Designing a minibinder against a thioredoxin-dependent peroxiredoxin

Target peroxiredoxin: MSLQVGQPAPDFTRRSDDGRTVSLQERRGQWTVLYFYPRASSAGCSIEAQRFEAALPEFERHGAQVIGVSTDTEARQARFRDTCSLTFPLIPDSDRSLAQAYGVIGGLSGLLGMTSRATFLIDPHGTVTWIHRSANPMTHVTGALKELEAAPRTGAATS

Starting binder, 90 residues: SHRRALRTFRRQMRILLRAYREGRPLTAEELAEAEAALAYLNREKRAFRRHPDRYSDRERRFFALAAAYFYEGLDIEDAREAFAREFRGQ

A model of the two together, with the target as the first chain:
Amino acid sequence: MSLQVGQPAPDFTRRSDDGRTVSLQERRGQWTVLYFYPRASSAGCSIEAQRFEAALPEFERHGAQVIGVSTDTEARQARFRDTCSLTFPLIPDSDRSLAQAYGVIGGLSGLLGMTSRATFLIDPHGTVTWIHRSANPMTHVTGALKELEAAPRTGAATS
Amino acid sequence: SHRRALRTFRRQMRILLRAYREGRPLTAEELAEAEAALAYLNREKRAFRRHPDRYSDRERRFFALAAAYFYEGLDIEDAREAFAREFRGQ
Repeated sequence: MSLQVGQPAPDFTRRSDDGRTVSLQERRGQWTVLYFYPRASSAGCSIEAQRFEAALPEFERHGAQVIGVSTDTEARQARFRDTCSLTFPLIPDSDRSLAQAYGVIGGLSGLLGMTSRATFLIDPHGTVTWIHRSANPMTHVTGALKELEAAPRTGAATS
Repeated sequence: SHRRALRTFRRQMRILLRAYREGRPLTAEELAEAEAALAYLNREKRAFRRHPDRYSDRERRFFALAAAYFYEGLDIEDAREAFAREFRGQ
């Protein structure tokens, strides 16, 4: 059964490219924008990542943290971070297990070992509240922000 | 519209490649330009998909290359080489 809005987000604990531990379970009480991109340092992925970076103050205003995921190695993710001056965590999902849990490995990109482009909004209770599946790198940041702005103002900052 | 789409793609490829080789992010102005260019190229791609019979084989190869570059994760250097091979003199 594929992941749907209203279901618990598949849990994970991973290391980012820069050594941070990223645990979805430890992010209870906060919003998470978990986005998957096909390949670090490609044109669309670089533009998208830099748009997420530029929007971080707005995400933070809504109590949300951005986390990026691709099947690239730790070294390629670190270079991507450096080239684009990214500050949010990048998860090297080299074994594709996280992408598979979120259902973003498939079609032509899956044959090449890459994810499709997709963004998941996860609420402070760990529930998926929005899913955006689009090859277009221009719609993920604005879509996620729009959903956060429309979300009920909760006591998310407290728990 | 084909010539404009080609110029738009070429310009964005040069801007991105320059920033990549310099090891720096896009400036705010470069990022805003890239966003506008992608919106335009996406509209051109949609027009192509609605009426593919109205496009030459060369135009079809352009949209395939542009999609690979922007949407499918084609490496920047590979995209430059493929573009030069297919569209030299454009």

The site on the target includes a helical stretch with Ala43, Gly44, Ile47, Gln50 and Arg51. Around it lie the loop from Pro38 to Ser42, the segment from Arg76 to Ser85, and the loop from Ser134 to Met138.

All structures and outcomes here are computed predictions about the interface, not measurements. Each design changes the template, meaning the best binder so far, and is compared with it.

What happens when binder Tyr71 changes to Arg and Ile76 to Ser?

Result: The pair is predicted to be deleterious. In the template, Tyr71 rests against target Ala135, Asn136 and Pro137, while Ile76 grazes target Ser41. The design has no reliable pose. Charged Arg may suit that largely nonpolar patch poorly, but the two effects cannot be separated.

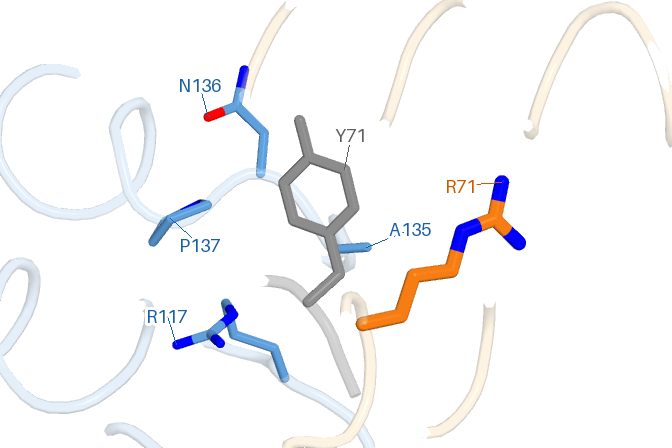
Tyr71 to Arg beside target Arg117, Ala135, Asn136 and Pro137, with the old side chain gray, the new one orange and the target's residues blue. The close-ups each come from a single predicted structure, whose polar contacts are dashed; the description keeps to bonds found in a majority of the models.

How does the binder fare with Leu26 to Arg and Leu38 to Met?

Result: The prediction is deleterious. Leu26 lies against target Gln50 and hydrogen-bonds to it through its own backbone, while Leu38 contacts target Ile47 and Met138. Both replacements are longer and more flexible, which may loosen the fit, though no dependable pose emerges to show it.

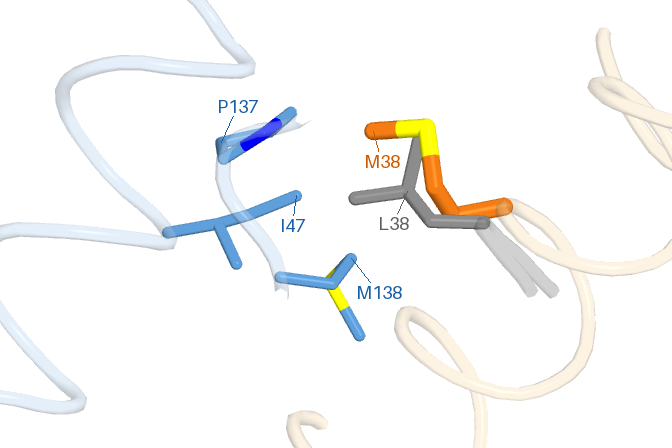
Leu38 to Met, with target Ile47, Pro137 and Met138.

What does Glu35 to Ser do in the binder's second helix?

Result: This change is predicted to be strongly beneficial, and the design becomes the template. Glu35 forms a salt bridge with target Arg51 and packs against both it and target Met138. Ser35 hydrogen-bonds to Arg51 and still contacts Met138. A short polar side chain may satisfy the arginine with less crowding, so a salt bridge need not be the best option.

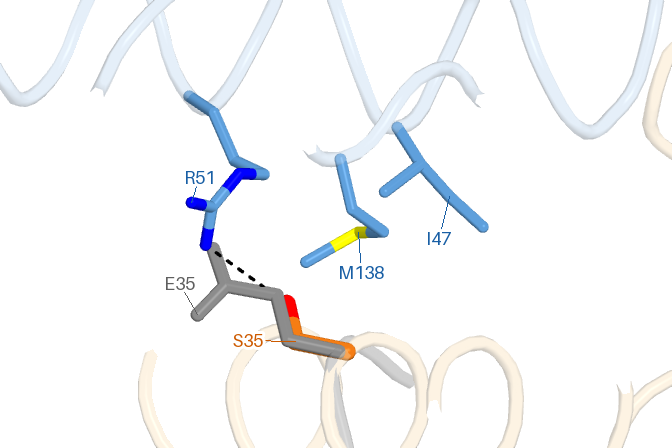
Glu35 to Ser, with target Ile47, Arg51 and Met138.

What follows from Pro25 to Leu in the binder's first loop?

Result: A strongly deleterious effect is predicted. Pro25 sits against target Cys84 and Ser85, and with Leu the binder cannot be placed with confidence. Proline restricts the backbone, so it may hold this loop in a shape that fits the target.

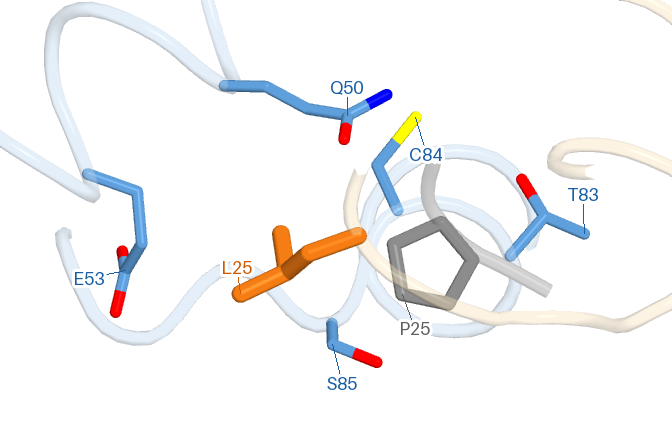
Pro25 to Leu, with target Gln50, Thr83, Cys84 and Ser85.

What if binder Tyr20 changes to Phe and Ser35 to Val?

Result: Together they are predicted to be strongly deleterious. Each removes a hydroxyl, and the pose becomes uncertain. Tyr20 only brushes target Ser41, whereas Ser35 makes a hydrogen bond to target Arg51 that a Val side chain cannot. That loss is a plausible cause, but it is not tested alone.

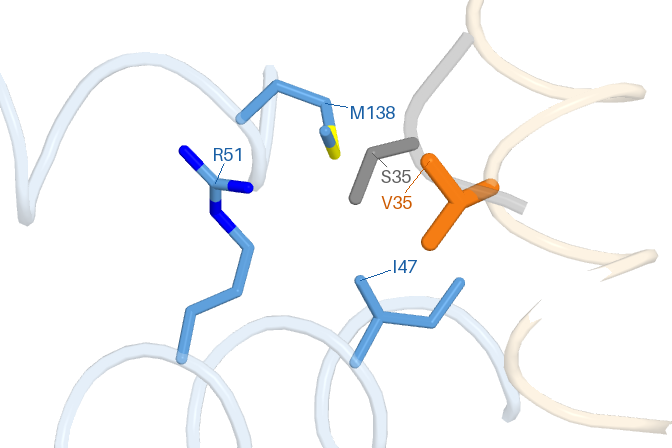
Ser35 to Val, with target Ile47, Arg51 and Met138.

What is the effect of Leu31 to Ala in the second helix?

Result: It is predicted to be strongly deleterious. Leu31 nestles against target Ile47, Gln50 and Arg51, and the Ala design has no trustworthy pose. Even polar residues offer carbon chains to pack against, and Ala is probably too short to reach them.

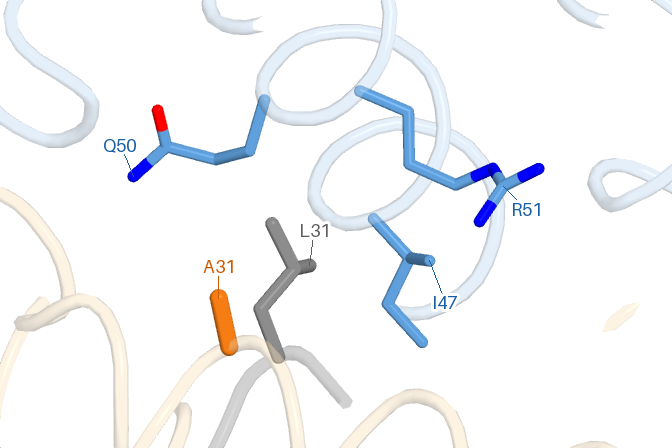
Leu31 to Ala, with target Ile47, Gln50 and Arg51.

And Leu38 to Ala, farther along that helix?

Result: The predicted effect is strongly deleterious. In this template Leu38 contacts target Pro137 and Met138, while Ala38 reaches only Met138. Binder Asn42 takes over from Tyr71 against target Asn136, and the backbone of binder Phe70 gains a hydrogen bond to target Arg117. These shifts apparently do not repay the lost hydrophobic packing.

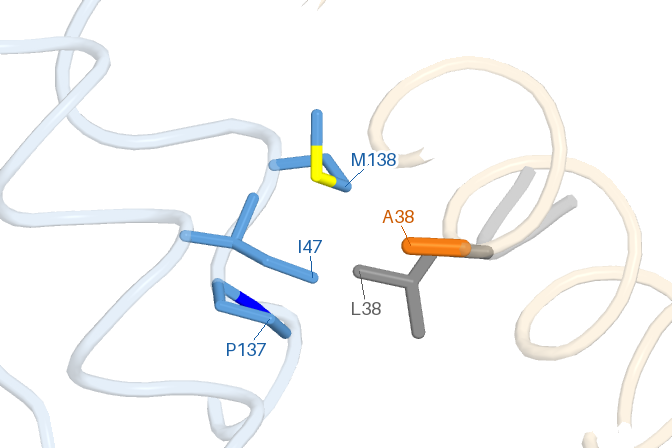
Leu38 to Ala, with target Ile47, Pro137 and Met138.

How does binder Ala34 to Pro turn out?

Result: Pro is predicted to be strongly deleterious here. Ala34 fits against target Ile47, and the new design yields no convincing pose. Proline lacks the amide hydrogen needed within a helix, so it may distort the one carrying binder Leu31, Ser35 and Leu38.

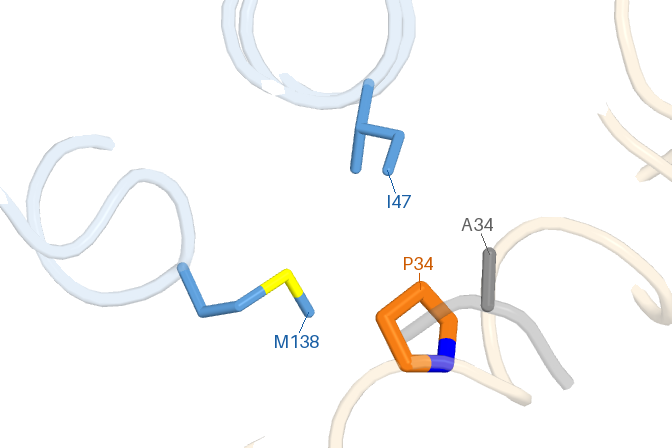
Ala34 to Pro, with target Ile47 and Met138.

What comes of Arg24 to Gln in the first loop?

Result: The change is predicted to be deleterious. Both side chains merely skim target Thr83. Binder Tyr20 gains packing against target Ser41 and Arg79, and binder Asp75 gains a salt bridge with target Arg76, so the contacts do not explain the decline.

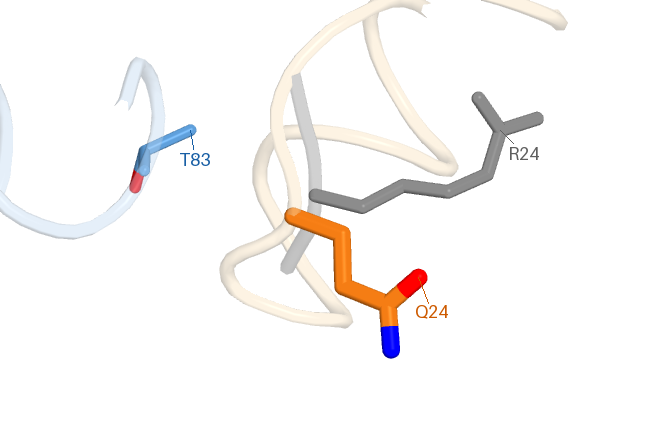
Arg24 to Gln, with target Thr83.

What does Tyr69 to Ala do in the binder's third helix?

Result: A beneficial effect is predicted, making this the new template. Tyr69 leans on target Ala43, whereas Ala69 forms a backbone-to-backbone hydrogen bond with target Gly44. Binder Phe70 gains packing on Gly44 and a backbone hydrogen bond to target Arg117, and binder Asn42 now hydrogen-bonds to target Asn136. Removing the ring probably lets the two backbones approach more closely.

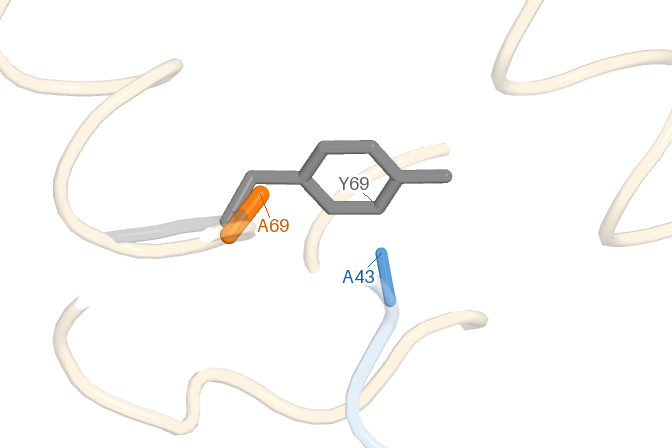
Tyr69 to Ala, with target Ala43.

What if binder Ala69 changes to Asn and Ile76 to Tyr?

Result: The combination is predicted to be strongly deleterious. Ala69 makes the backbone bond to target Gly44, and Ile76 lightly touches target Ser41, Ser42 and Ala43. No reliable pose remains. Both replacements are larger, and either could crowd this part of the target.

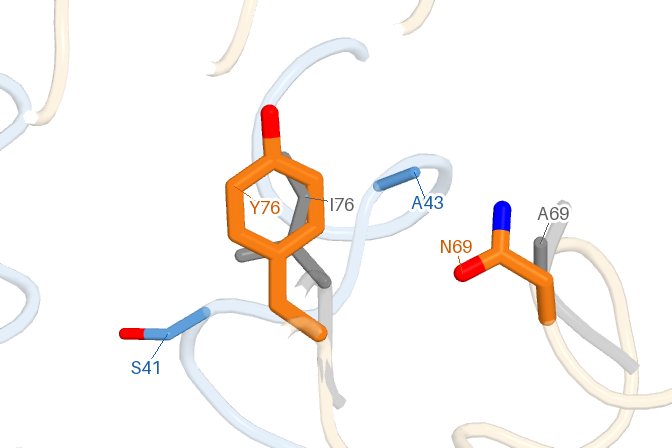
Ala69 to Asn and Ile76 to Tyr, with target Ser41 and Ala43.

How do binder Asn42 to Trp and Tyr71 to Phe fare together?

Result: They are predicted to be beneficial, and both enter the template. Trp42 trades a hydrogen bond to target Asn136 for packing against it and target Ala135. Phe71 keeps the contacts with target Ala135 and Pro137 but leaves Asn136. Binder Ile76 gains a backbone-to-backbone hydrogen bond with target Ser41, while binder Phe70 loses its contacts with target Gly44 and Arg117. The two rings may cover the Ala135 loop better, though neither can be credited alone.

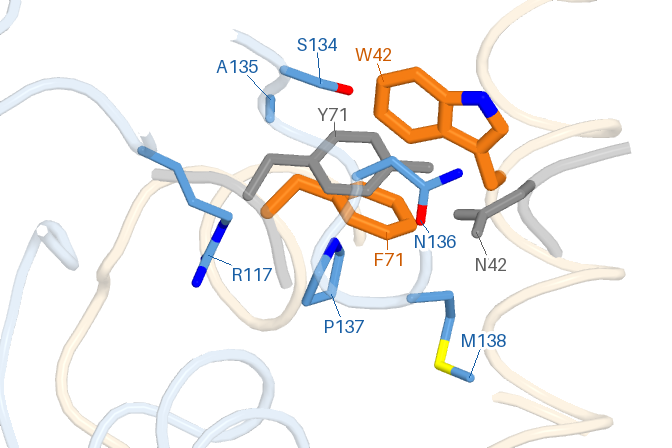
Asn42 to Trp and Tyr71 to Phe, with target Ala135, Asn136, Pro137 and Met138.

What happens with binder Leu31 to Gln and Ala69 to Leu?

Result: The prediction is strongly deleterious. Leu31 packs against target Gln50 and Arg51, but Gln31 only grazes target Arg51 and Met138. Leu69 brushes target Ala43 and Gly44 without the backbone bond. Binder Leu16 leaves target Ala43 and Ile47, and binder Pro25 leaves target Cys84, while binder Tyr20 gains contacts from target Ser41 to Ala43. Polarity at 31, bulk at 69 or both may unseat the binder.

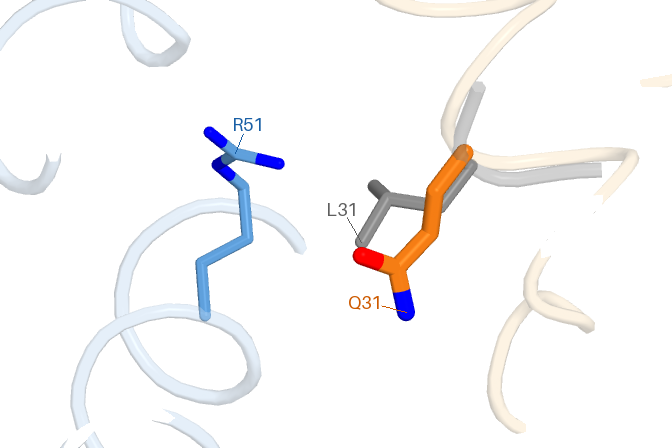
Leu31 to Gln beside target Arg51, with the old binder overlaid on the new pose.

What about Phe70 to Pro in the third helix?

Result: This is predicted to be strongly deleterious. Phe70 covers target Ala43 and Ile47, whereas Pro70 meets target Leu112. The hydrogen bonds from binder Ser35 to target Arg51 and from binder Ala69 to target Gly44 disappear, although the backbone of binder Gly73 gains one to target Arg39. Losing the ring and straining the helix could both contribute.

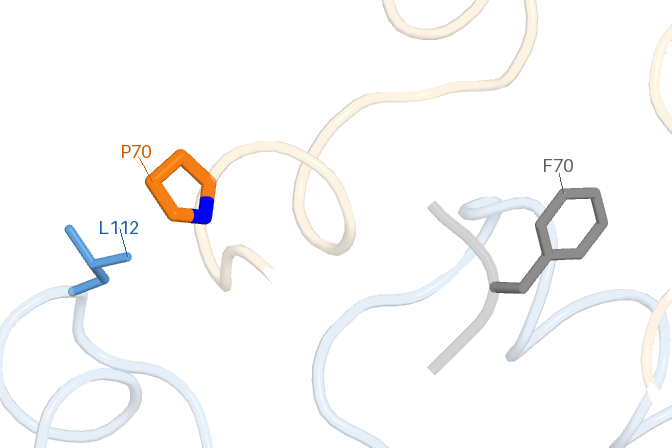
Phe70 to Pro beside target Leu112, with the old binder overlaid on the new pose.

How does binder Arg24 to Lys compare?

Result: Lys is predicted to be deleterious. Like Arg, it has only slight contact with target Thr83, and the backbone bond between binder Ala69 and target Gly44 is lost. Since both Gln and Lys fall short, positive charge alone seems not to explain the preference for Arg.

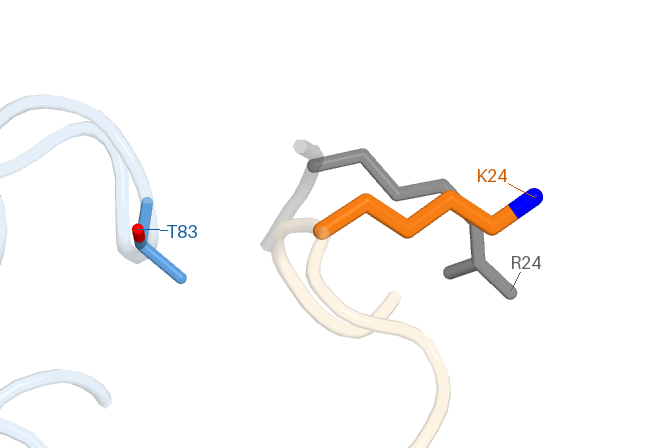
Arg24 to Lys, with target Thr83.

What follows from binder Leu31 to Ala with Asp75 to Trp?

Result: A strongly deleterious outcome is predicted. Ala31 keeps no stable contact where Leu31 meets target Gln50 and Arg51. Trp75 rests on target Ser41 but gives up the salt bridge from Asp75 to target Arg76. Leu31 to Ala is already costly alone, so the part played by Trp75 is unclear.

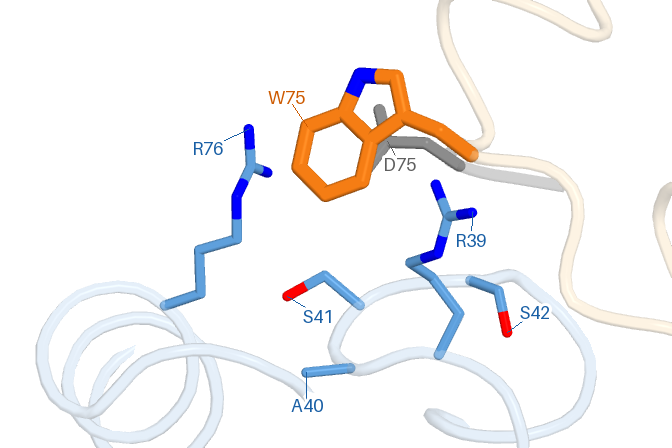
Asp75 to Trp, with target Arg39, Ala40, Ser41, Ser42 and Arg76.

The best design overall carries Glu35 to Ser, Asn42 to Trp, Tyr69 to Ala and Tyr71 to Phe. Together these are predicted to be strongly beneficial relative to the start, and the interface is modelled with confidence.

Final binder: SHRRALRTFRRQMRILLRAYREGRPLTAEELAEASAALAYLWREKRAFRRHPDRYSDRERRFFALAAAAFFEGLDIEDAREAFAREFRGQ

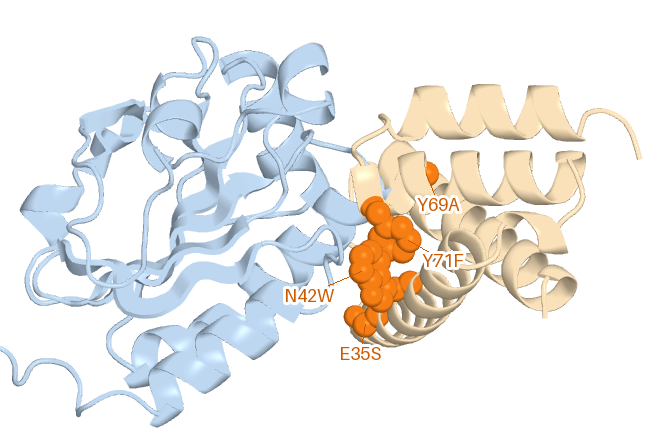
The whole final complex, with the target pale blue, the binder pale orange and the side chains that differ from the start as orange spheres.

For this target, the predictions favor hydrophobic cover around its Ala43, Ile47 and Met138, supplied by binder Leu16, Ala34, Leu38 and Phe70. They also favor binder Leu31 against target Gln50 and Arg51, and binder Pro25 against target Cys84 and Ser85. Small residues suit two binder positions: Ser at 35, hydrogen-bonding to target Arg51, and Ala at 69, whose backbone meets target Gly44. Binder Trp42 and Phe71 are favored as a pair over the target's Ala135 to Pro137 loop. Binder Asp75 pairs with target Arg76, though its value is not tested alone.

The predictions argue against shrinking binder Leu31 or Leu38, putting proline at helical positions 34 or 70, and replacing Pro25 or Arg24. Bulk at binder position 69 also appears to be best avoided.